The binder covers a largely helical patch of phosphopantetheine adenylyltransferase, where hydrophobic side chains lie among charged residues and flanking loops. It is an 89-residue minibinder built from strands and helices.

Target sequence: MGCTKGEEVRGYAHKRPTAPRQSGVSVTRVLYPGSFDPIHNGHLEIIATASRLFDEVIVAAMRNPQKGEPLFTLEERREMLEESVAPLGNVKVTMFASLVVDLAKEMEADFIVKGLRAVSDFESELQMAQMNHKISGVDTLFIPSASGNSFLASKLLREITRFGGDVTAMVPTAVAKRLQEKYRS

Starting binder: MRPRAEIKFFRDRGRYHVILRDADRRAVRYRVSRATFPAALEALVDWLDETGRDEDFEVSFSDGPDSRGGPSEVVDLEELREFRRIVRR

The two are predicted to dock like this:
């Protein structure tokens, strides 16, 4: 909607019809939500796969007050996420407390991405994806985990570390450092 | 849903213990004690490899054999094998 190069006041006193239309070259953006407390290599594998397949990836860490006490603060989780995904180049990190579908619309994400494990409750995940589609039109893509990077919930990684296990091979370097610091006296 | 066994890890007097219980009757199927967590995990996974049941596991960590554990997570045998591989190092 190009027009005279006047101030927008002249062209926009009423409805603003000049909103840009999407070009003929589309940019595909996907949203990968999770708690990431902390991010582990299974998460990073999914993020890396999405980074290769899509133009932009938004990794969205949720506030999760009803899923127990997080080990890391929201800012610590942001820092570990940003450090871990920086090499990929097309990944942004955000934090949210809204519904995932509302965030997906706000960020103009075309899809929600979720990882899938052999032990996942696929029926529940499918029902969630169908509900999100029904209420918002946002579709969900499932990416199965590779056998070489098993996913465990971040809580289990934290418990193994408390128990004296060394999980540094399961997490990015940024996370390994923070776990060691968190459990030092 | 596949049947679930319960795996509880705990540390007692400097040793690392694991107890595996059936989901249905909570009967102890296997228990072992080792000087390190990787050794206890290895013993458990080796035993599970030999028995070969098609099941999932609810894993928790606690302060003792009868005490309430921390949060639990569901895993399968392949994930336990990966843990054995990674934690051993």
């Amino acid at each position: 909607m190009g027009c005279t190069k006047g101030e927008e006041v002249r062209g926009y006193a009423h409805k603003r019809p000049t909103a840009p239309r999407q070009s003929g070259v589309s940019v595909t953006r996907v949203l990968y939500p999770g708690s990431f407390d902390p991010i582990h290599n299974g998460h990073l594998e999914i993020i890396a796969t999405a980074s290769r397949l899509f133009d932009e990836v938004i990794v969205a860490a949720m506030r999760n007050p009803q899923k127990g006490e997080p080990l890391f603060t929201l800012e610590e989780r942001r820092e570990m996420l940003e450090e871990s995904v920086a090499p990929l180049g097309n990944v942004k990190v955000t934090m949210f407390a809204s519904l995932v579908v509302d965030l997906a619309k706000e960020m103009e994400a075309d899809f929600i991405v979720k990882g899938l494990r052999a032990v996942s409750d696929f029926e529940s995940e499918l029902q969630m994806a169908q509900m999100n589609h029904k209420i918002s039109g946002v579709d969900t893509l499932f990416i199965p985990s590779a056998s070489g990077n098993s996913f465990l919930a971040s809580k289990l990684l934290r418990e193994i570390t408390r128990f004296g296990g060394d999980v540094t091979a399961m997490v990015p370097t940024a996370v390994a450092k923070r776990l060691q610091e968190k459990y030092r006296s | 849903m596949r049947p679930r066994a319960e795996i509880k890890f705990f540390r007692d007097r400097g040793r690392y213990h694991v107890i595996l219980r059936d989901a249905d009757r909570r009967a102890v199927r296997y228990r072992v004690s080792r000087a390190t967590f990787p050794a206890a995990l290895e013993a458990l996974v080796d035993w599970l490899d030999e028995t070969g049941r098609d099941e999932d596991f609810e894993v928790s960590f606690s302060d003792g054999p009868d005490s309430r554990g921390g949060p639990s997570e569901v895993v399968d045998l392949e994930e336990l094998r990966e843990f054995r591989r990674i934690v051993r190092r």

Every structure here, and every gain, loss or tie in binding, is computed rather than measured. Each design edits the current lead, initially the starting binder. Residues numbered up to 89 below are the binder's, and higher numbers are the target's.

## Design 1

Problem: What happens when p.Glu73Asp/p.Glu78Asp shortens two acidic side chains?

Solution: Predicted binding is about the same, so the current lead stays. Asp73 keeps glutamate's contacts with target Ala153 and Leu156 and adds Lys155, while Asp78 loses a marginal touch on Ser150. With charge preserved, length seems to matter little here.

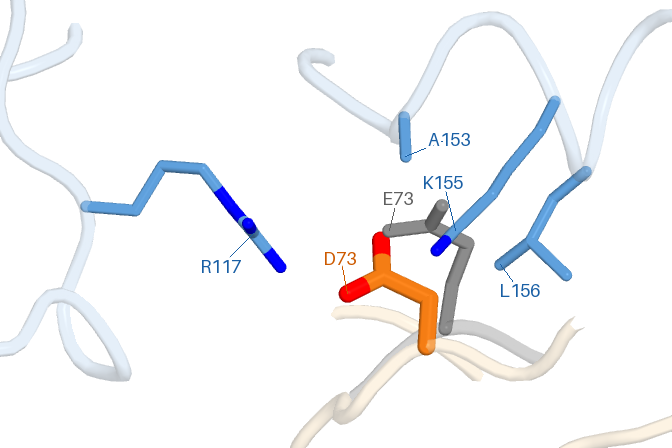
The p.Glu73Asp edit, old side chain gray and new orange, with target Ala153, Lys155 and Leu156 in blue. These views use one predicted model apiece and draw its polar contacts as dashes; a bond that most other predictions lack is treated as absent in the text.

## Design 2

Problem: How does p.Phe9Leu/p.Phe61Leu, replacing two strand aromatics with leucine, fare?

Solution: It is predicted to bind worse and is dropped. Both rings met target Phe163, and Phe61 also lay against Leu156, Glu159 and Ile160. The variant cannot be placed reliably, but smaller leucines may fill this hydrophobic surface less well.

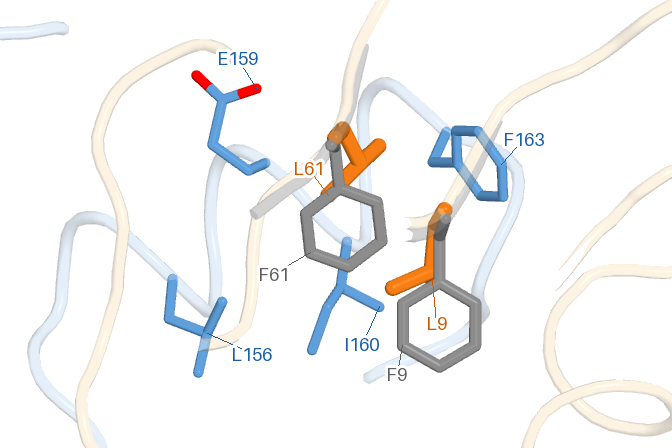
The p.Phe9Leu/p.Phe61Leu edits, laid onto the earlier pose, with target Leu156, Ile160 and Phe163.

## Design 3

Problem: What follows when p.Arg11Ile/p.Glu79Lys removes a strand charge and reverses one in the second helix?

Solution: Predicted binding is weaker, and neither edit is kept. Arg11 grazed target Phe163, while Glu79 formed a salt bridge with Arg117. Lysine might repel that arginine, though there is no dependable pose to show it.

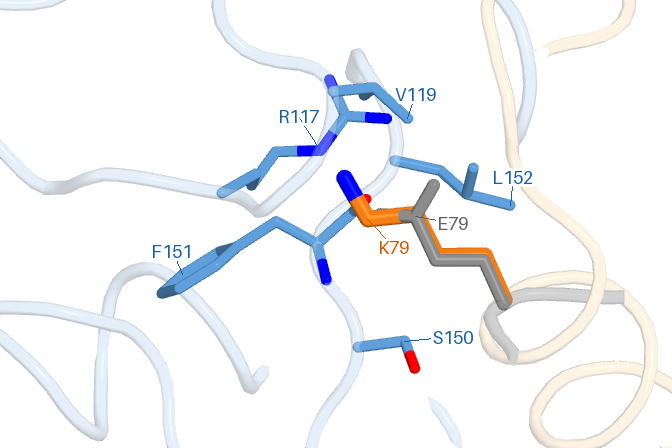
The p.Glu79Lys edit, laid onto the earlier pose, with target Arg117, Val119 and Phe151.

## Design 4

Problem: What if the same reversal accompanies a larger strand residue, in p.Val74Ile/p.Glu79Lys?

Solution: This design is also predicted to bind more weakly and is set aside. Val74 touched target Val119 and made a backbone hydrogen bond to Arg117; the new contacts are uncertain. The shared Lys79 is the natural suspect, although it is never tested alone.

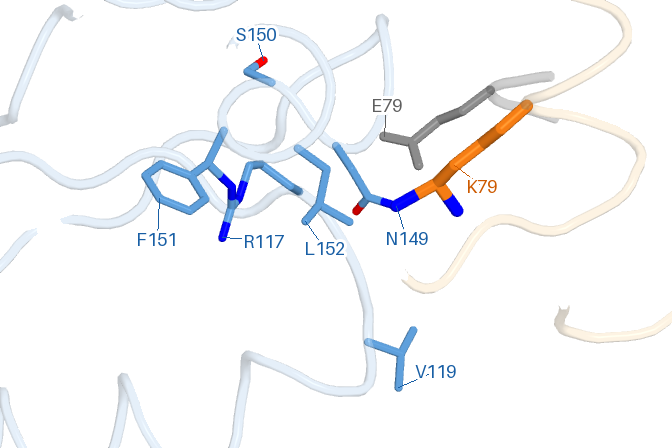
The p.Glu79Lys edit with target Arg117, Val119 and Phe151.

## Design 5

Problem: How does p.Phe9Met/p.Tyr16His, altering aromatics on the first two strands, compare?

Solution: Predicted binding is essentially unchanged, and the current lead remains. Both old rings rested on target Phe163. Met9 loses steady contact, while His16 hydrogen-bonds to that residue's backbone and the binder shifts. Phe9 may be dispensable, or the new bond may compensate.

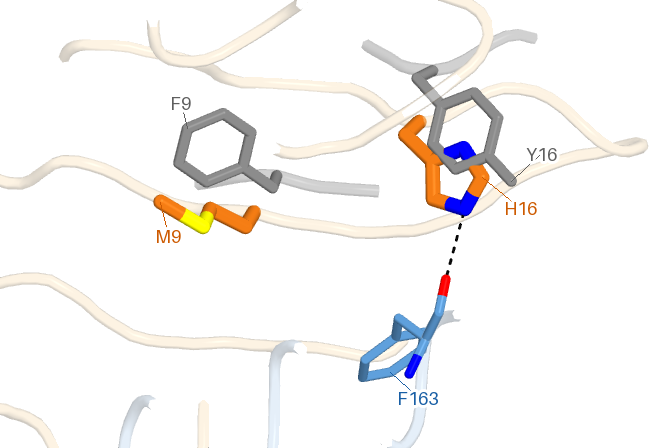
The p.Phe9Met/p.Tyr16His edits with target Phe163.

## Design 6

Problem: What comes of p.Ala39Glu/p.Ile86Leu, which adds an acid to the first helix and moves a side-chain branch in the second?

Solution: The design is predicted to bind better and becomes the current lead. Leu86 meets target Ala169 and Met170 as isoleucine did, and position 39 still makes no steady contact. Elsewhere, binder Tyr16 gains a hydrogen bond to the Phe163 backbone, while some packing is lost. Leucine may suit the helix better, but the contacts do not single out either edit.

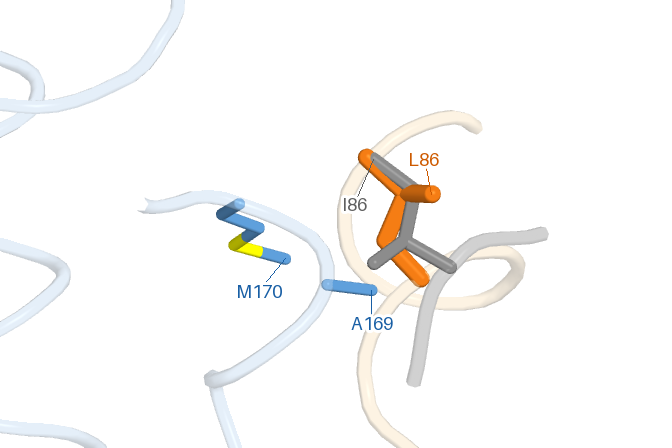
The p.Ile86Leu edit with target Ala169 and Met170.

## Design 7

Problem: Near the binder's C terminus, p.Phe83Arg/p.Arg88Val adds one arginine and removes another. What results?

Solution: Predicted binding is far weaker, so both edits are discarded. Phe83 nestled against target Leu156, Ile160 and Met170, and Arg88 shared a backbone hydrogen bond with Asp166. No reliable pose emerges, plausibly because burying a charge among those hydrophobic residues is costly.

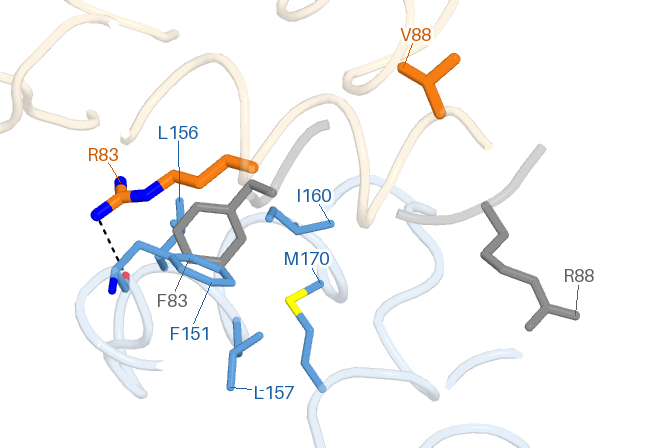
The p.Phe83Arg/p.Arg88Val edits with target Leu156, Ile160 and Met170.

## Design 8

Problem: What does p.Leu86Met/p.Arg88Phe do by bringing a flexible chain and a ring to the same end?

Solution: It is predicted to bind much worse, and the current lead stands. Leu86 contacted target Ala169 and Met170, and Arg88 bonded backbone to backbone with Asp166. Methionine may fit less snugly, or phenylalanine may disturb the helix end; the uncertain placement leaves this open.

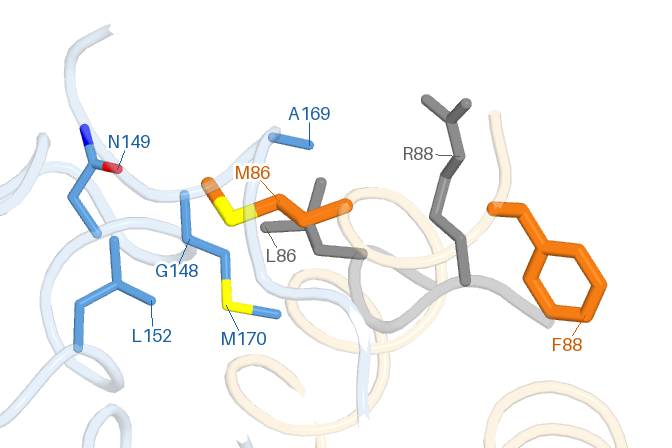
The p.Leu86Met/p.Arg88Phe edits with target Leu152, Ala169 and Met170.

## Design 9

Problem: How does the interface respond to two new strand hydroxyls, from p.Phe61Tyr/p.Val75Thr?

Solution: Predicted binding is weaker, and the edits are dropped. Tyr61 retains contact with target Glu159, Ile160 and Phe163, and Thr75 is as peripheral as valine was. However, the binder shifts, separating Tyr16 from target Phe163 and breaking Asp63's salt bridge with Arg162. Accommodating a hydroxyl may force that movement.

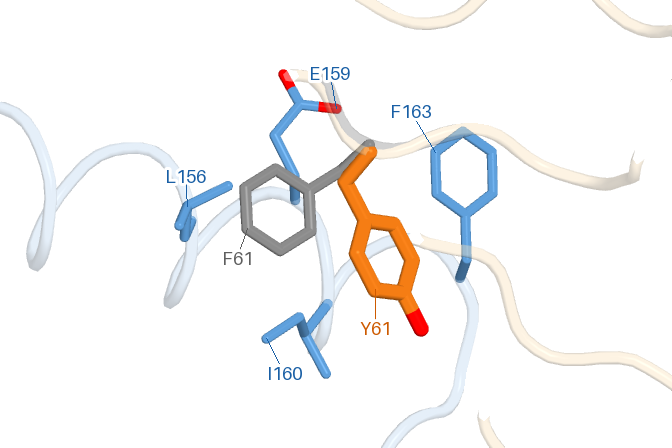
The p.Phe61Tyr edit, with the old binder laid onto the new pose, beside target Glu159, Ile160 and Phe163.

## Design 10

Problem: What happens when p.Ser72Ala/p.Glu79Ser trims a loop residue and a helix residue?

Solution: The design is predicted to bind far more tightly and takes over as the current lead. Ser79 gives up the salt bridge with target Arg117 and lies against Phe151, which binder Leu86 now also reaches. Position 72 has no steady contact either way. A small, neutral residue may let the helix settle against Phe151, though Ala72 could contribute. Losing the bridge therefore seems insufficient to explain the Lys79 results.

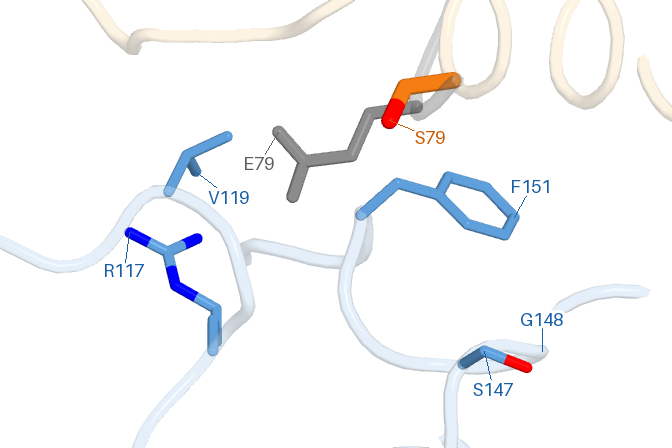
The p.Glu79Ser edit with target Arg117 and Phe151.

## Design 11

Problem: How does p.Phe61Asn/p.Val87His, making two hydrophobic positions polar, turn out?

Solution: It is predicted to bind far more weakly and is rejected. Phe61 covered target Glu159, Ile160 and Phe163, while Val87 met Ile160, Gly165 and Met170. The variant has no trustworthy placement, probably because polar groups replace this hydrophobic packing poorly.

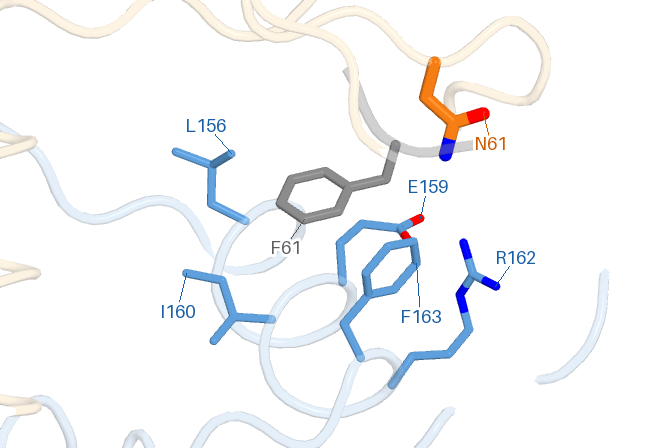
The p.Phe61Asn edit, laid onto the earlier pose, with target Glu159, Ile160 and Phe163.

## Design 12

Problem: With p.Tyr16Leu/p.Glu82Asn, a strand loses a ring and the second helix loses a charge. What is the effect?

Solution: Predicted binding is stronger, making this the current lead. Leu16 still touches target Phe163, and Asn82 still touches Phe151. The contacts do not explain the gain, though a neutral amide may sit beside an aromatic ring more comfortably than an acid.

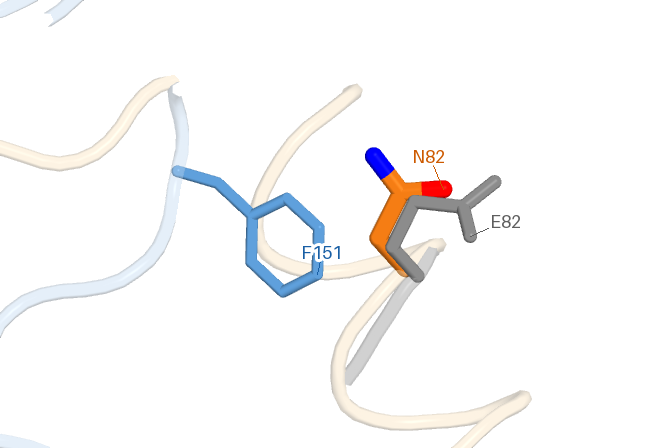
The p.Glu82Asn edit with target Phe151.

## Design 13

Problem: What do the chemically conservative strand edits p.Lys8Arg/p.Val59Leu produce?

Solution: The design is predicted to bind much worse and is not kept. Lys8 had no steady target contact and Val59 only brushed Leu156, so contacts offer little explanation. The variant cannot be positioned with confidence; perhaps added bulk disturbs the binder's own fold.

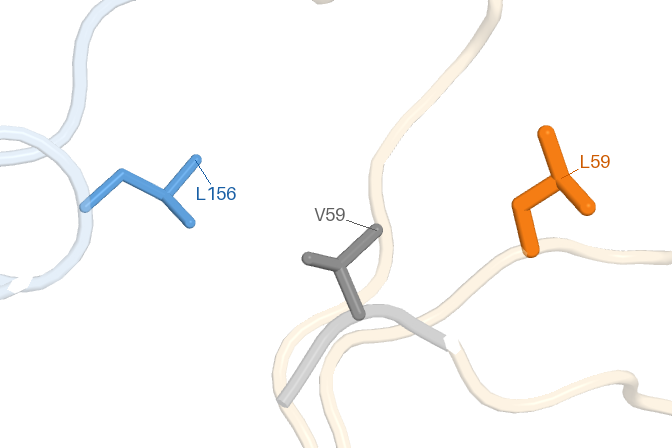
The p.Val59Leu edit, laid onto the earlier pose, with target Leu156.

## Design 14

Problem: What if p.Phe9Arg/p.Ser67Ala adds a charge to the first strand and removes a loop hydroxyl?

Solution: Predicted binding is much weaker, leaving the current lead in place. Phe9 only skimmed target Phe163, and Ser67 made no steady contact. Since Met9 was tolerated, a positive charge near target Arg162 is a likelier cause than loss of the ring, although no reliable pose confirms this.

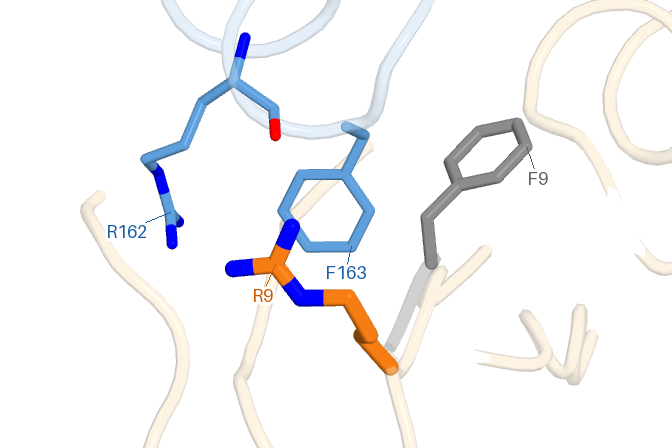
The p.Phe9Arg edit, laid onto the earlier pose, with target Arg162 and Phe163.

## Design 15

Problem: How does p.Phe83Leu/p.Leu86Ile, reshaping two hydrophobic helix residues, compare?

Solution: It is predicted to bind far more weakly and is discarded. Leu83 keeps target Phe151, Ile160 and Met170 but loses Leu156. Ile86 keeps Met170 but loses Phe151, and binder Glu73 no longer rests against Lys155 and Leu156. Size and shape appear to matter beyond hydrophobicity alone.

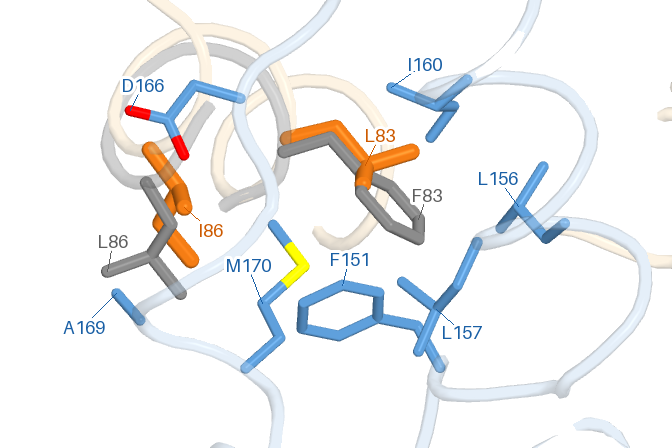
The p.Phe83Leu/p.Leu86Ile edits with target Phe151, Leu156, Ile160 and Met170.

## Design 16

Problem: What follows when p.Phe37Trp/p.Ser62Val enlarges a ring in the first helix and makes a strand residue hydrophobic?

Solution: Predicted binding is weaker, so neither edit carries forward. Trp37 meets target Ile160 and Phe163 as phenylalanine did, and Val62, like serine, only grazes Phe163. These similar contacts do not account for the decline.

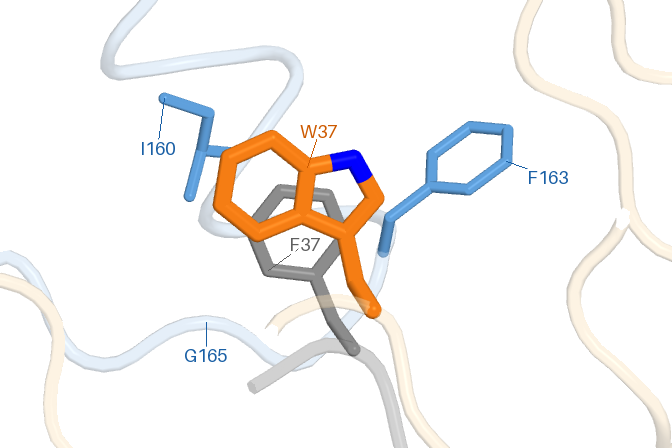
The p.Phe37Trp edit with target Ile160, Phe163 and Gly165.

## What the predictions favor

The best overall is design 12, which carries p.Tyr16Leu/p.Ala39Glu/p.Ser72Ala/p.Glu79Ser/p.Glu82Asn/p.Ile86Leu. It is predicted to bind far better than the starting binder, with a confidently modelled interface.

Final binder: MRPRAEIKFFRDRGRLHVILRDADRRAVRYRVSRATFPEALEALVDWLDETGRDEDFEVSFSDGPDSRGGPAEVVDLESLRNFRRLVRR

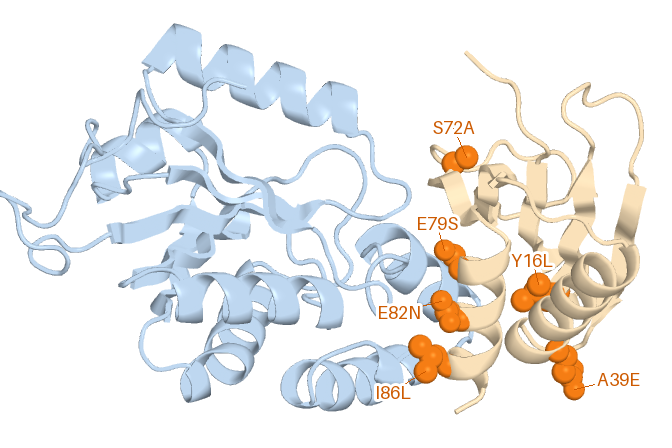
The final complex, target pale blue and binder pale orange, with side chains that differ from the start as orange spheres.

The predictions favor a hydrophobic center: binder Phe37 and Phe61 against target Ile160 and Phe163, Phe83 across Phe151, Leu156, Ile160 and Met170, and Leu86 on Phe151 and Met170. Leucine suffices at binder position 16, and small, neutral residues at 79 and 82 suit target Phe151. At the rim, binder Asp63 and Glu73 form salt bridges with Arg162 and Arg117, respectively.

Because the edits come in pairs, advice on single positions remains inference. On the binder, the predictions disfavor positive charge at 9, 79 and 83, smaller or more polar replacements for Phe61 and Phe83, isoleucine or methionine at 86, and extra bulk at 37 and 59.